Reading a nanobody interface on MIX23

The surface this nanobody covers on MIX23, a protein from a eumalacostracan crustacean, consists mainly of two helical stretches and a loop near the N-terminus. Leucine, isoleucine and methionine side chains lie there among charged and polar ones. Every structure and every change in binding described here is computed, and none is measured.

Target sequence: MSTEDKPQISCDDIGLLLKEMRAIDDKIIYQLNLATPTASFRKEEDPTENCKELFSHLEKTYKDRSTLITNCLDEFRSNVRGLAEKFSTNKDDYILHRKLRSEQSKVRELQSELTIEEIIRQRSLKAFEEKCKLFFKPSVK

Starting nanobody: QVQLVESGGALVQPGGSLRLSCAASGFTLRGAFTRWYRQAPGKEREWVAGMEGYFGSTSYEDSVKGRFTISRDDARNTVYLQMNSLKPEDTAVYYCNVISSLSYWGQGTQVTVSS

Predicted starting complex, target first:
């Protein structure tokens, strides 16, 4: 076996992947909201550096997830365009119409996931700010 | 180039233990979402455990809770799956998966639990 024989995660599985990742997000947000010592931070020789590391991690995490989602959106939108073109010349093809509706539904569902991701990102940034406001004020948007 | 290489799979008796390793190159595991999956012959690949990269928060499939532990050694850029109290039902190829802007998979390592 080689590492190159394994398939990428299919975009048909993106919904299940996001559900799994978001279950762990809830634990992260909970940790950020605790008023306890930072067991997850390194021992505190420099809280400003710890807050910079945390911010960098949050930025990368949500950027990478956004990229995963937009890559799959691009794939689904391409599928919709292809099916719509075929359907425009075969309007009596019931199977083609069902395929088009199914792909359009995937686009709508995945678009809503971006809205959810922004809500989660803002919650994480708010928790970050409350934890780190005395040490580090990053440029966020 | 990102690569994940699993190792540690073996034949063990029921009740035994194994530690699987997944060594990463081409990126840093700290900060990445890491998972273990397994696939038995004729079955779909199933999720086993996951770990968030910064806080190390973990989650486990119900059938392995209390028996399996995911962990990470940042200095070696390696994630582990410690498997205790192994059962014949745990027989499968185990895969490491890492999520960043793309999803990356290792080649898998065979675990066989048999007397």
């Amino acid at each position: 076996m080689s590492t190159e024989d394994k398939p990428q995660i299919s975009c048909d599985d993106i919904g299940l992947l996001l559900k799994e990742m978001r279950a762990i997000d809830d634990k992260i947000i909970y940790q950020l909201n605790l008023a306890t010592p930072t067991a997850s931070f390194r021992k505190e020789e420099d809280p400003t550096e710890n807050c910079k590391e945390l911010f960098s991690h949050l930025e990368k995490t949500y950027k990478d997830r956004s990229t995963l989602i937009t890559n799959c959106l691009d794939e689904f939108r391409s599928n919709v365009r292809g099916l719509a073109e075929k359907f425009s010349t075969n309007k009596d093809d019931y199977i083609l119409h069902r395929k088009l509706r199914s792909e359009q539904s995937k686009v709508r569902e995945l678009q809503s996931e971006l809205t959810i991701e922004e809500i989660i990102r803002q919650r994480s940034l708010k928790a970050f700010e409350e934890k780190c406001k005395l040490f580090f004020k990053p440029s966020v948007k | 180039q990102v690569q994940l290489v699993e190792s540690g799979g073996a034949l063990v008796q029921p009740g035994g233990s194994l530690r699987l390793s997944c060594a990463a190159s081409g990126f840093t595991l700290r900060g990445a979402f890491t998972r273990w999956y397994r696939q038995a012959p004729g079955k779909e690949r199933e999720w086993v455990a996951g770990m968030e990269g910064y806080f190390g928060s973990t989650s486990y499939e119900d059938s392995v809770k209390g028996r399996f532990t995911i962990s990470r050694d940042d200095a070696r850029n390696t994630v582990y799956l410690q498997m205790n109290s192994l059962k014949p039902e745990d027989t499968a190829v185990y895969y490491c998966n890492v999520i960043s802007s793309l999803s990356y998979w290792g080649q898998g390592t065979q675990v066989t639990v048999s007397s």

Numbering is sequential along each chain, with no antibody scheme applied. At the start, the binder's CDR1 and framework face target Glu20, CDR2 reaches target Ile24, Leu54 and His57, and CDR3 lies against target Leu17, Asp64 and Leu68. Each variant edits the best design so far, called the template, and is compared with it.

Variant 1. For Ser57→Tyr, the takeaway is that predicted binding improves. The CDR2 serine only grazes target Ile24 and Lys27, whereas tyrosine rests against Lys27 and hydrogen-bonds to target Gln31. A ring suits the long hydrocarbon stem of a lysine, and the hydroxyl at its tip can reach a polar partner beyond. This variant becomes the template.

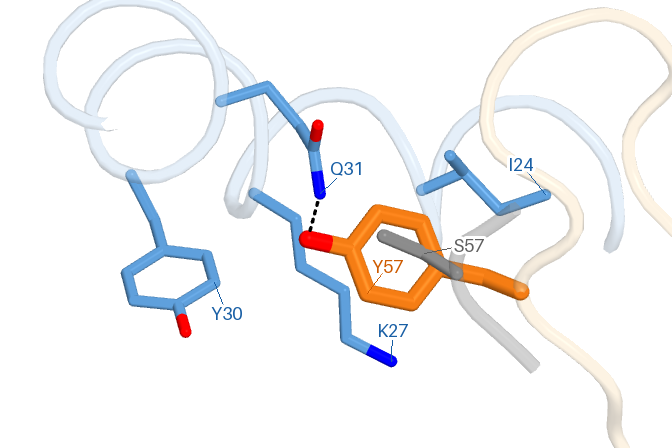
Ser57→Tyr near target Ile24, Lys27 and Gln31, with the old side chain gray, the new one orange and target residues blue. Here and below, any dashes link polar atoms that lie close in one sampled model; the description keeps to bonds found in a majority of the models.

Variant 2. Tyr57→Asn, applied to the template, yields a looser predicted binder. The model cannot place this variant reliably, so its contacts are unknown. Asparagine can form hydrogen bonds, but it is probably too short to cover target Lys27 and reach Gln31 as tyrosine does. Tyr57 stays.

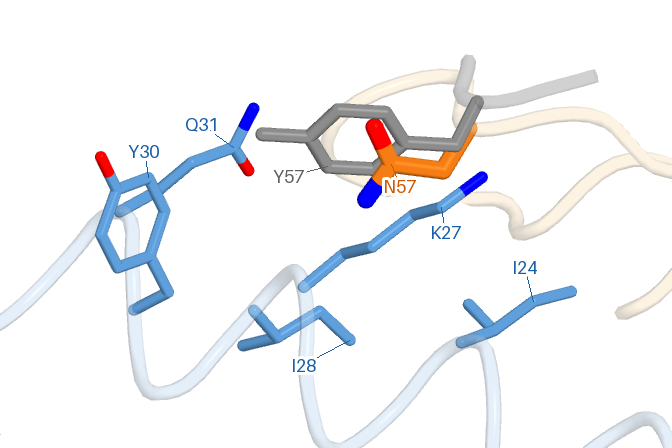
Tyr57→Asn beside target Lys27, Tyr30 and Gln31.

Variant 3. Phe33→Met brings no real change in computed binding. In CDR1, phenylalanine lies against target Met21 and Ile24, while the more flexible methionine meets Glu20 and Met21. Binder Glu52 also loses its hydrogen bond to target His57. One hydrophobic side chain apparently substitutes for another here, and the template keeps Phe33.

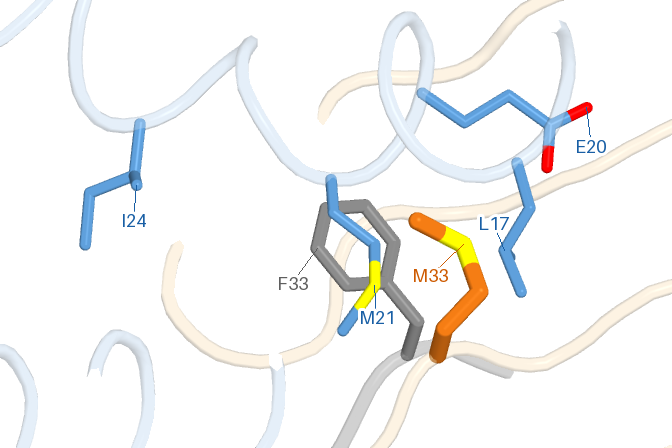
Phe33→Met among target Leu17, Glu20, Met21 and Ile24.

Variant 4. Glu52→Ile is flagged as a steep drop in predicted affinity. The CDR2 glutamate touches target Ile24 and hydrogen-bonds to His57, and no dependable pose emerges for its replacement. Isoleucine might seem a natural partner for Ile24, but it is shorter than glutamate, branches close to the backbone and has no polar tip. Any of these differences could matter, and Glu52 stays.

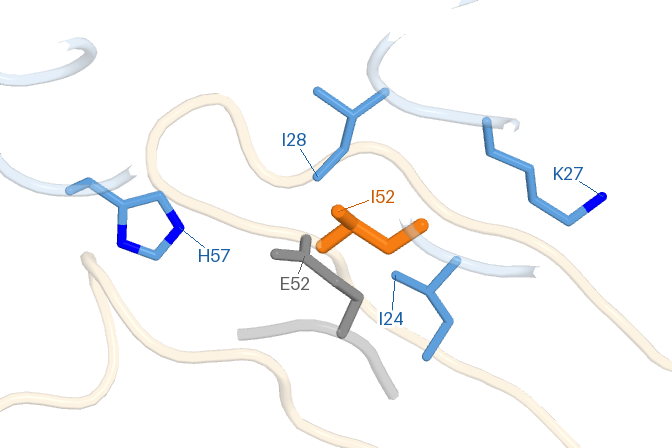
Glu52→Ile near target Ile24, Ile28 and His57.

Variant 5. Phe33→Val makes essentially no difference to modelled complex formation. Valine trades target Met21 and Ile24 for Leu17 and Glu20. Elsewhere, binder Glu52 gains contact with target Ala23 but loses its bond to His57, and binder Tyr54 leaves target Glu53. As with methionine, the result suggests that position 33 does not depend on an aromatic ring. The template is unchanged.

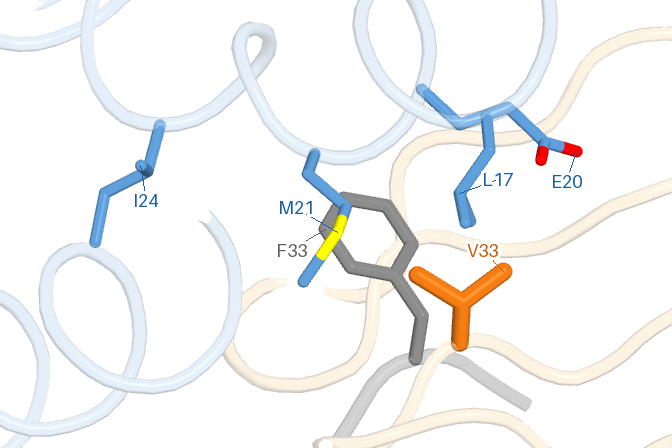
Phe33→Val among target Leu17, Glu20, Met21 and Ile24.

Variant 6. Binding strength for Glu52→Thr is predicted to be far lower than for the template. Its pose is too uncertain to show what becomes of the contacts with target Ile24 and His57. Threonine is polar, yet like isoleucine it is short, branched and uncharged, so glutamate's reach or charge may be what counts. The His57 bond alone is an unlikely explanation, since both edits at position 33 lose it at no evident cost. Glu52 stays.

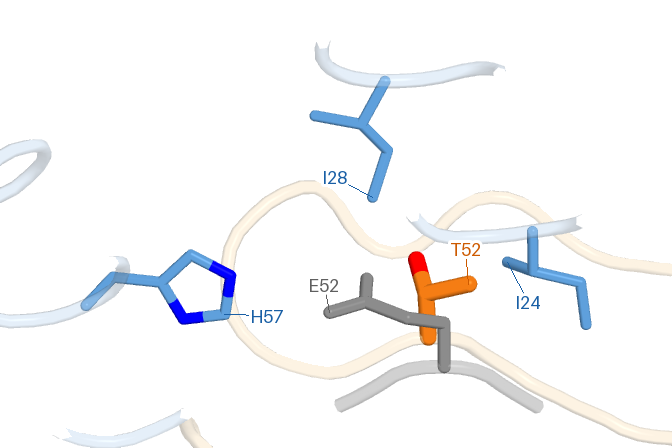
Glu52→Thr beside target Ile24, Ile28 and His57.

Variant 7. With Tyr54→Ser + Ser101→Thr, predicted binding deteriorates. In the template, CDR2 Tyr54 lies against target Glu53, Leu54 and His57, and CDR3 Ser101 against target Asp64 and Thr67. The variant has no trustworthy pose. Serine removes hydrophobic surface at one site while threonine adds a methyl group at the other, and their effects cannot be separated. Neither edit is kept.

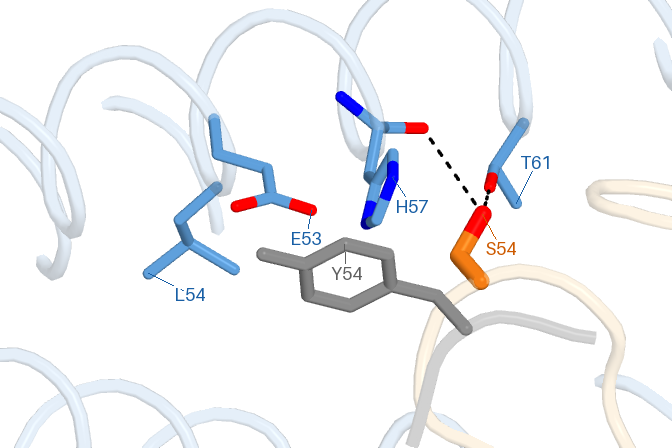
The Tyr54→Ser edit near target Glu53, Leu54, His57 and Thr61.

Variant 8. Ser101→Leu, applied alone, yields a much looser predicted binder. Serine fits against the polar target pair Asp64 and Thr67, and the model finds no convincing arrangement with leucine. A bulky hydrocarbon may crowd this spot or shield the aspartate from water. A preference for a small residue would also fit the previous result with threonine. Ser101 stays.

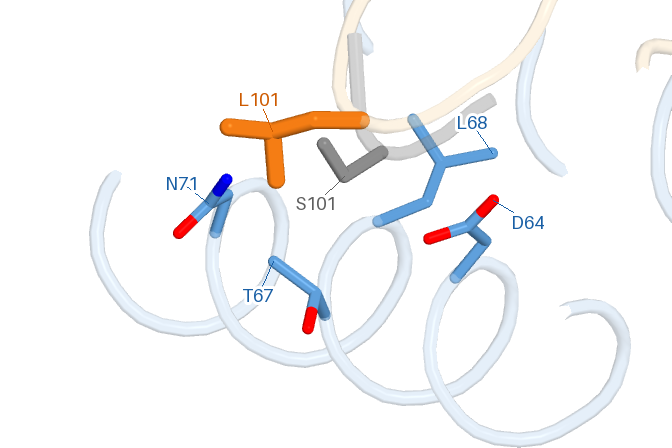
Ser101→Leu laid onto the template's pose, near target Asp64, Thr67 and Leu68.

Variant 9. Phe33→His + Ser100→Thr is a predicted improvement on the template. Histidine keeps target Met21, gives up Ile24, and adds Leu17 and Glu20, hydrogen-bonding to the latter. In CDR3, threonine only brushes target Asp64 and Leu68, much as serine does. Binder Tyr57 gains target Ala23, while binder Glu52 loses its bond to His57. A ring that can donate a hydrogen bond suits a glutamate bordered by hydrophobic residues, but neither edit is tested alone, so the credit belongs to the pair. Both enter the template.

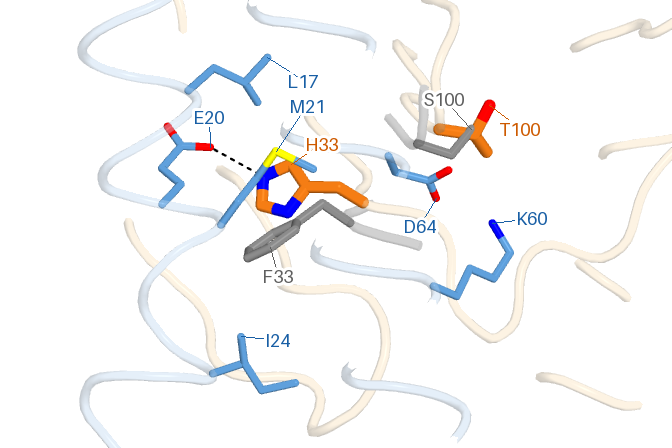
Phe33→His + Ser100→Thr with target Leu17, Glu20, Met21, Lys60 and Asp64.

Variant 10. For Gly50→Asp + Ser103→Tyr, computed affinity falls sharply. Gly50 in CDR2 sits at the fringe of target Glu20, and Ser103 in CDR3 rests on target Ile9. The new complex cannot be modelled with confidence. Aspartate could bring like charges together near Glu20, and tyrosine could crowd the N-terminal loop, so either or both may be responsible. The template keeps Gly50 and Ser103.

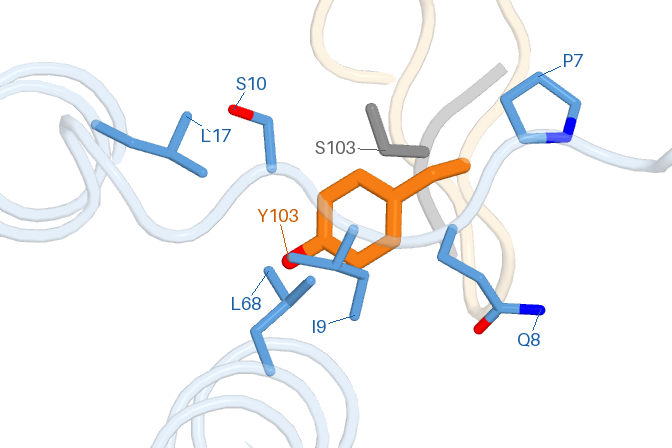
The Ser103→Tyr edit laid onto the template's pose, near target Pro7, Gln8 and Ile9.

Variant 11. Tyr57→Phe causes a large loss in modelled binding. The ring still lies against target Ala23 and Lys27, but both the packing and the hydrogen bond with Gln31 disappear. This is an unusually clean comparison, because the two side chains differ only by a hydroxyl. It suggests that the link to Gln31 supplies much of tyrosine's value, and Tyr57 stays.

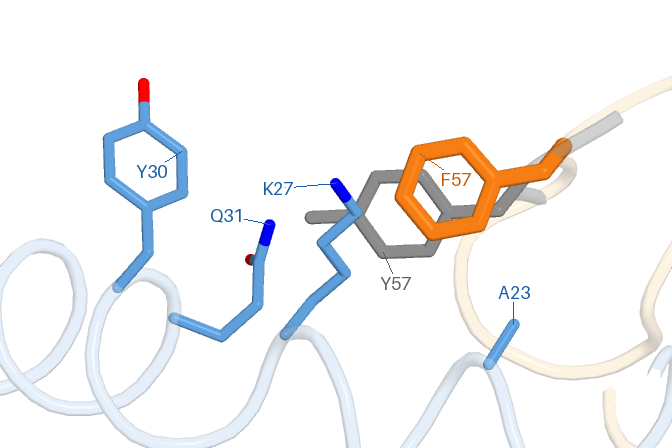
Tyr57→Phe beside target Ala23, Lys27 and Gln31.

Variant 12. Binding strength for Tyr57→Ser is expected to be much lower than for the template. Back in its starting form, this position skims target Ala23 and Lys27 and misses Gln31. Binder His33 also loses its contact with target Leu17 and its hydrogen bond to Glu20. A hydroxyl seems useful only when held far enough out, and tyrosine may also steady the wider interface. The reversion is dropped.

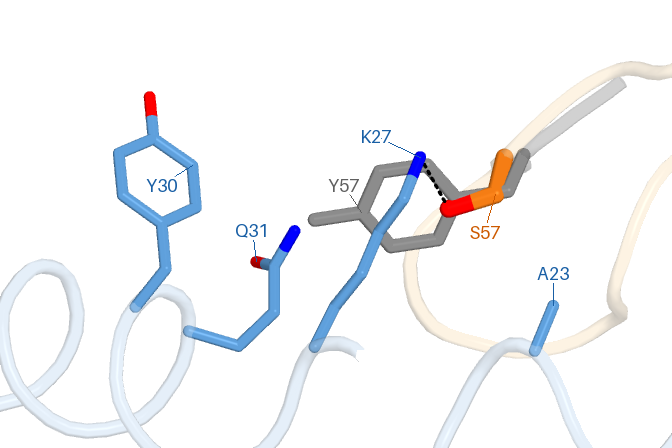
Tyr57→Ser beside target Ala23, Lys27 and Gln31.

Variant 13. The takeaway for Tyr54→Val is stronger predicted binding. Both side chains touch target Ile24 and His57, but valine exchanges target Leu54 for Thr61. Binder Tyr57 loses target Ala23, and framework Trp105 loses target Pro7, so the contacts alone do not explain the gain. A compact hydrophobic group may sit more easily between the helices while offering surface that serine, tried earlier in a pair, lacks. Val54 joins the template.

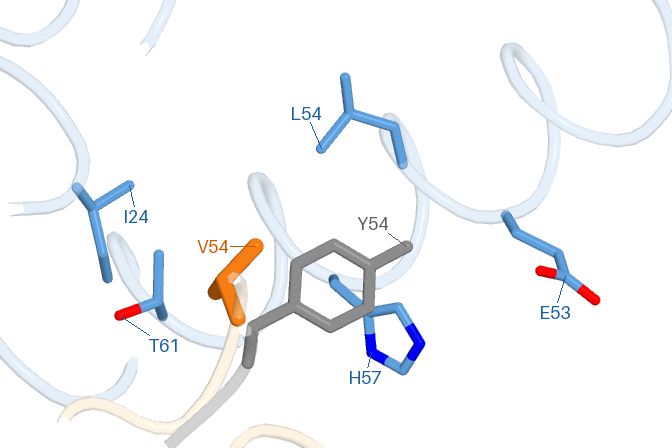
Tyr54→Val among target Ile24, Leu54, His57 and Thr61.

Variant 14. His33→Tyr + Thr100→Ser yields a far weaker binder in the model. Histidine nestles against target Leu17, Glu20 and Met21 and hydrogen-bonds to Glu20, whereas tyrosine makes only glancing contact with Glu20. Position 100 remains peripheral, with serine just reaching target Lys60 and Asp64. Tyrosine may be too long for a site that accepts phenylalanine, methionine and valine, although the second edit prevents a firm assignment. Neither is kept.

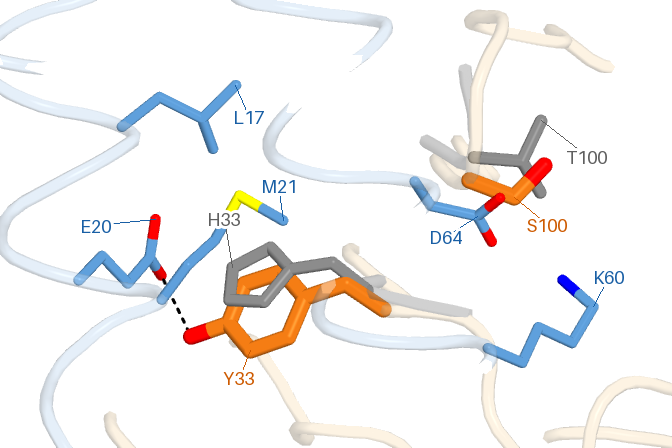
His33→Tyr + Thr100→Ser with target Leu17, Glu20, Met21, Lys60 and Asp64.

Variant 15. Tyr57→Lys is a major predicted regression from the template. No reliable pose shows what replaces tyrosine's contacts with target Lys27 and Gln31. Lysine has length and can donate hydrogen bonds, but it lacks a rigid ring and would probably bring a positive charge close to Lys27. Tyr57 stays.

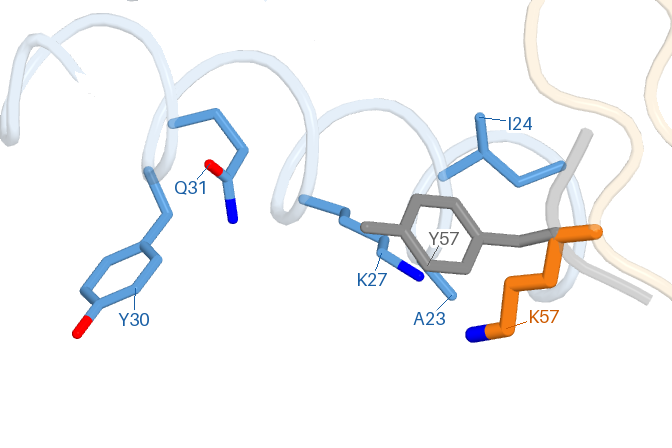
Tyr57→Lys near target Ala23, Lys27 and Gln31.

Variant 16. With Arg30→Thr + Thr100→Trp, computed affinity drops steeply. In the template, CDR1 Arg30 leans on target His57, and Thr100 lightly touches target Lys60, Asp64 and Leu68. The variant's placement is unresolved. Shortening the arginine may forfeit a contact, and tryptophan may be too large, since light contact does not guarantee spare room. The two effects are confounded, and both edits are dropped.

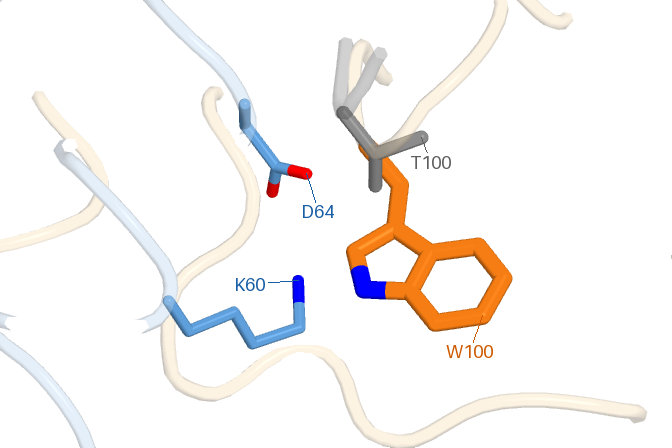
The Thr100→Trp edit laid onto the template's pose, near target Lys60 and Asp64.

The best design overall is variant 13, which carries Phe33→His + Tyr54→Val + Ser57→Tyr + Ser100→Thr. It is predicted to bind far better than the starting nanobody, and its interface is modelled with moderate confidence.

Final nanobody: QVQLVESGGALVQPGGSLRLSCAASGFTLRGAHTRWYRQAPGKEREWVAGMEGVFGYTSYEDSVKGRFTISRDDARNTVYLQMNSLKPEDTAVYYCNVITSLSYWGQGTQVTVSS

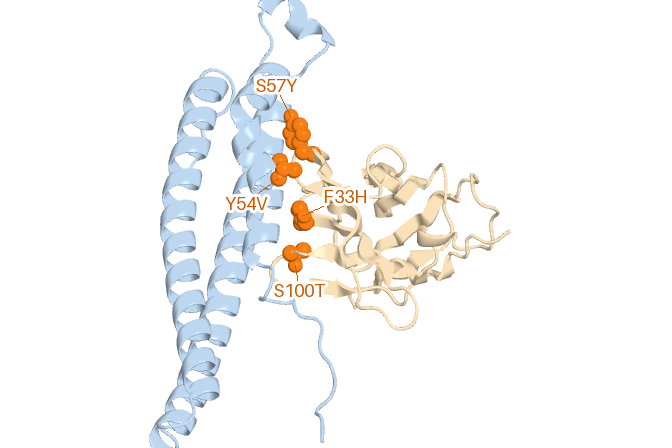
The whole final complex, with the target pale blue, the binder pale orange and the side chains that differ from the start as orange spheres.

For this target, the predictions favor tyrosine at binder position 57, with its ring on target Lys27 and its hydroxyl bonded to Gln31. They favor a long, acidic glutamate at 52 beside target Ile24, a compact hydrophobic valine at 54, and a small serine at 101 against target Asp64 and Thr67. Position 33 tolerates several hydrophobic residues, but does best as histidine bonded to target Glu20, in combination with Thr100.

Other modelled contacts are never tested by an edit. Binder Arg35 forms salt bridges with target Asp13 and Glu20, and Trp47 lies against Glu20. Binder Phe55 covers target Ile24, Gln31 and Leu54, while Ile99 meets target Leu17 and Leu68.

The predictions argue against replacing Tyr57, even with phenylalanine, against short branched residues at 52, and against leucine at 101. On the weaker evidence of paired edits, they also discourage large aromatics at 33, 100 and 103, an acid at 50, serine at 54 and a shortened side chain at 30. Overall, they favor side chains sized to their sites, with polar groups placed where a partner is within reach.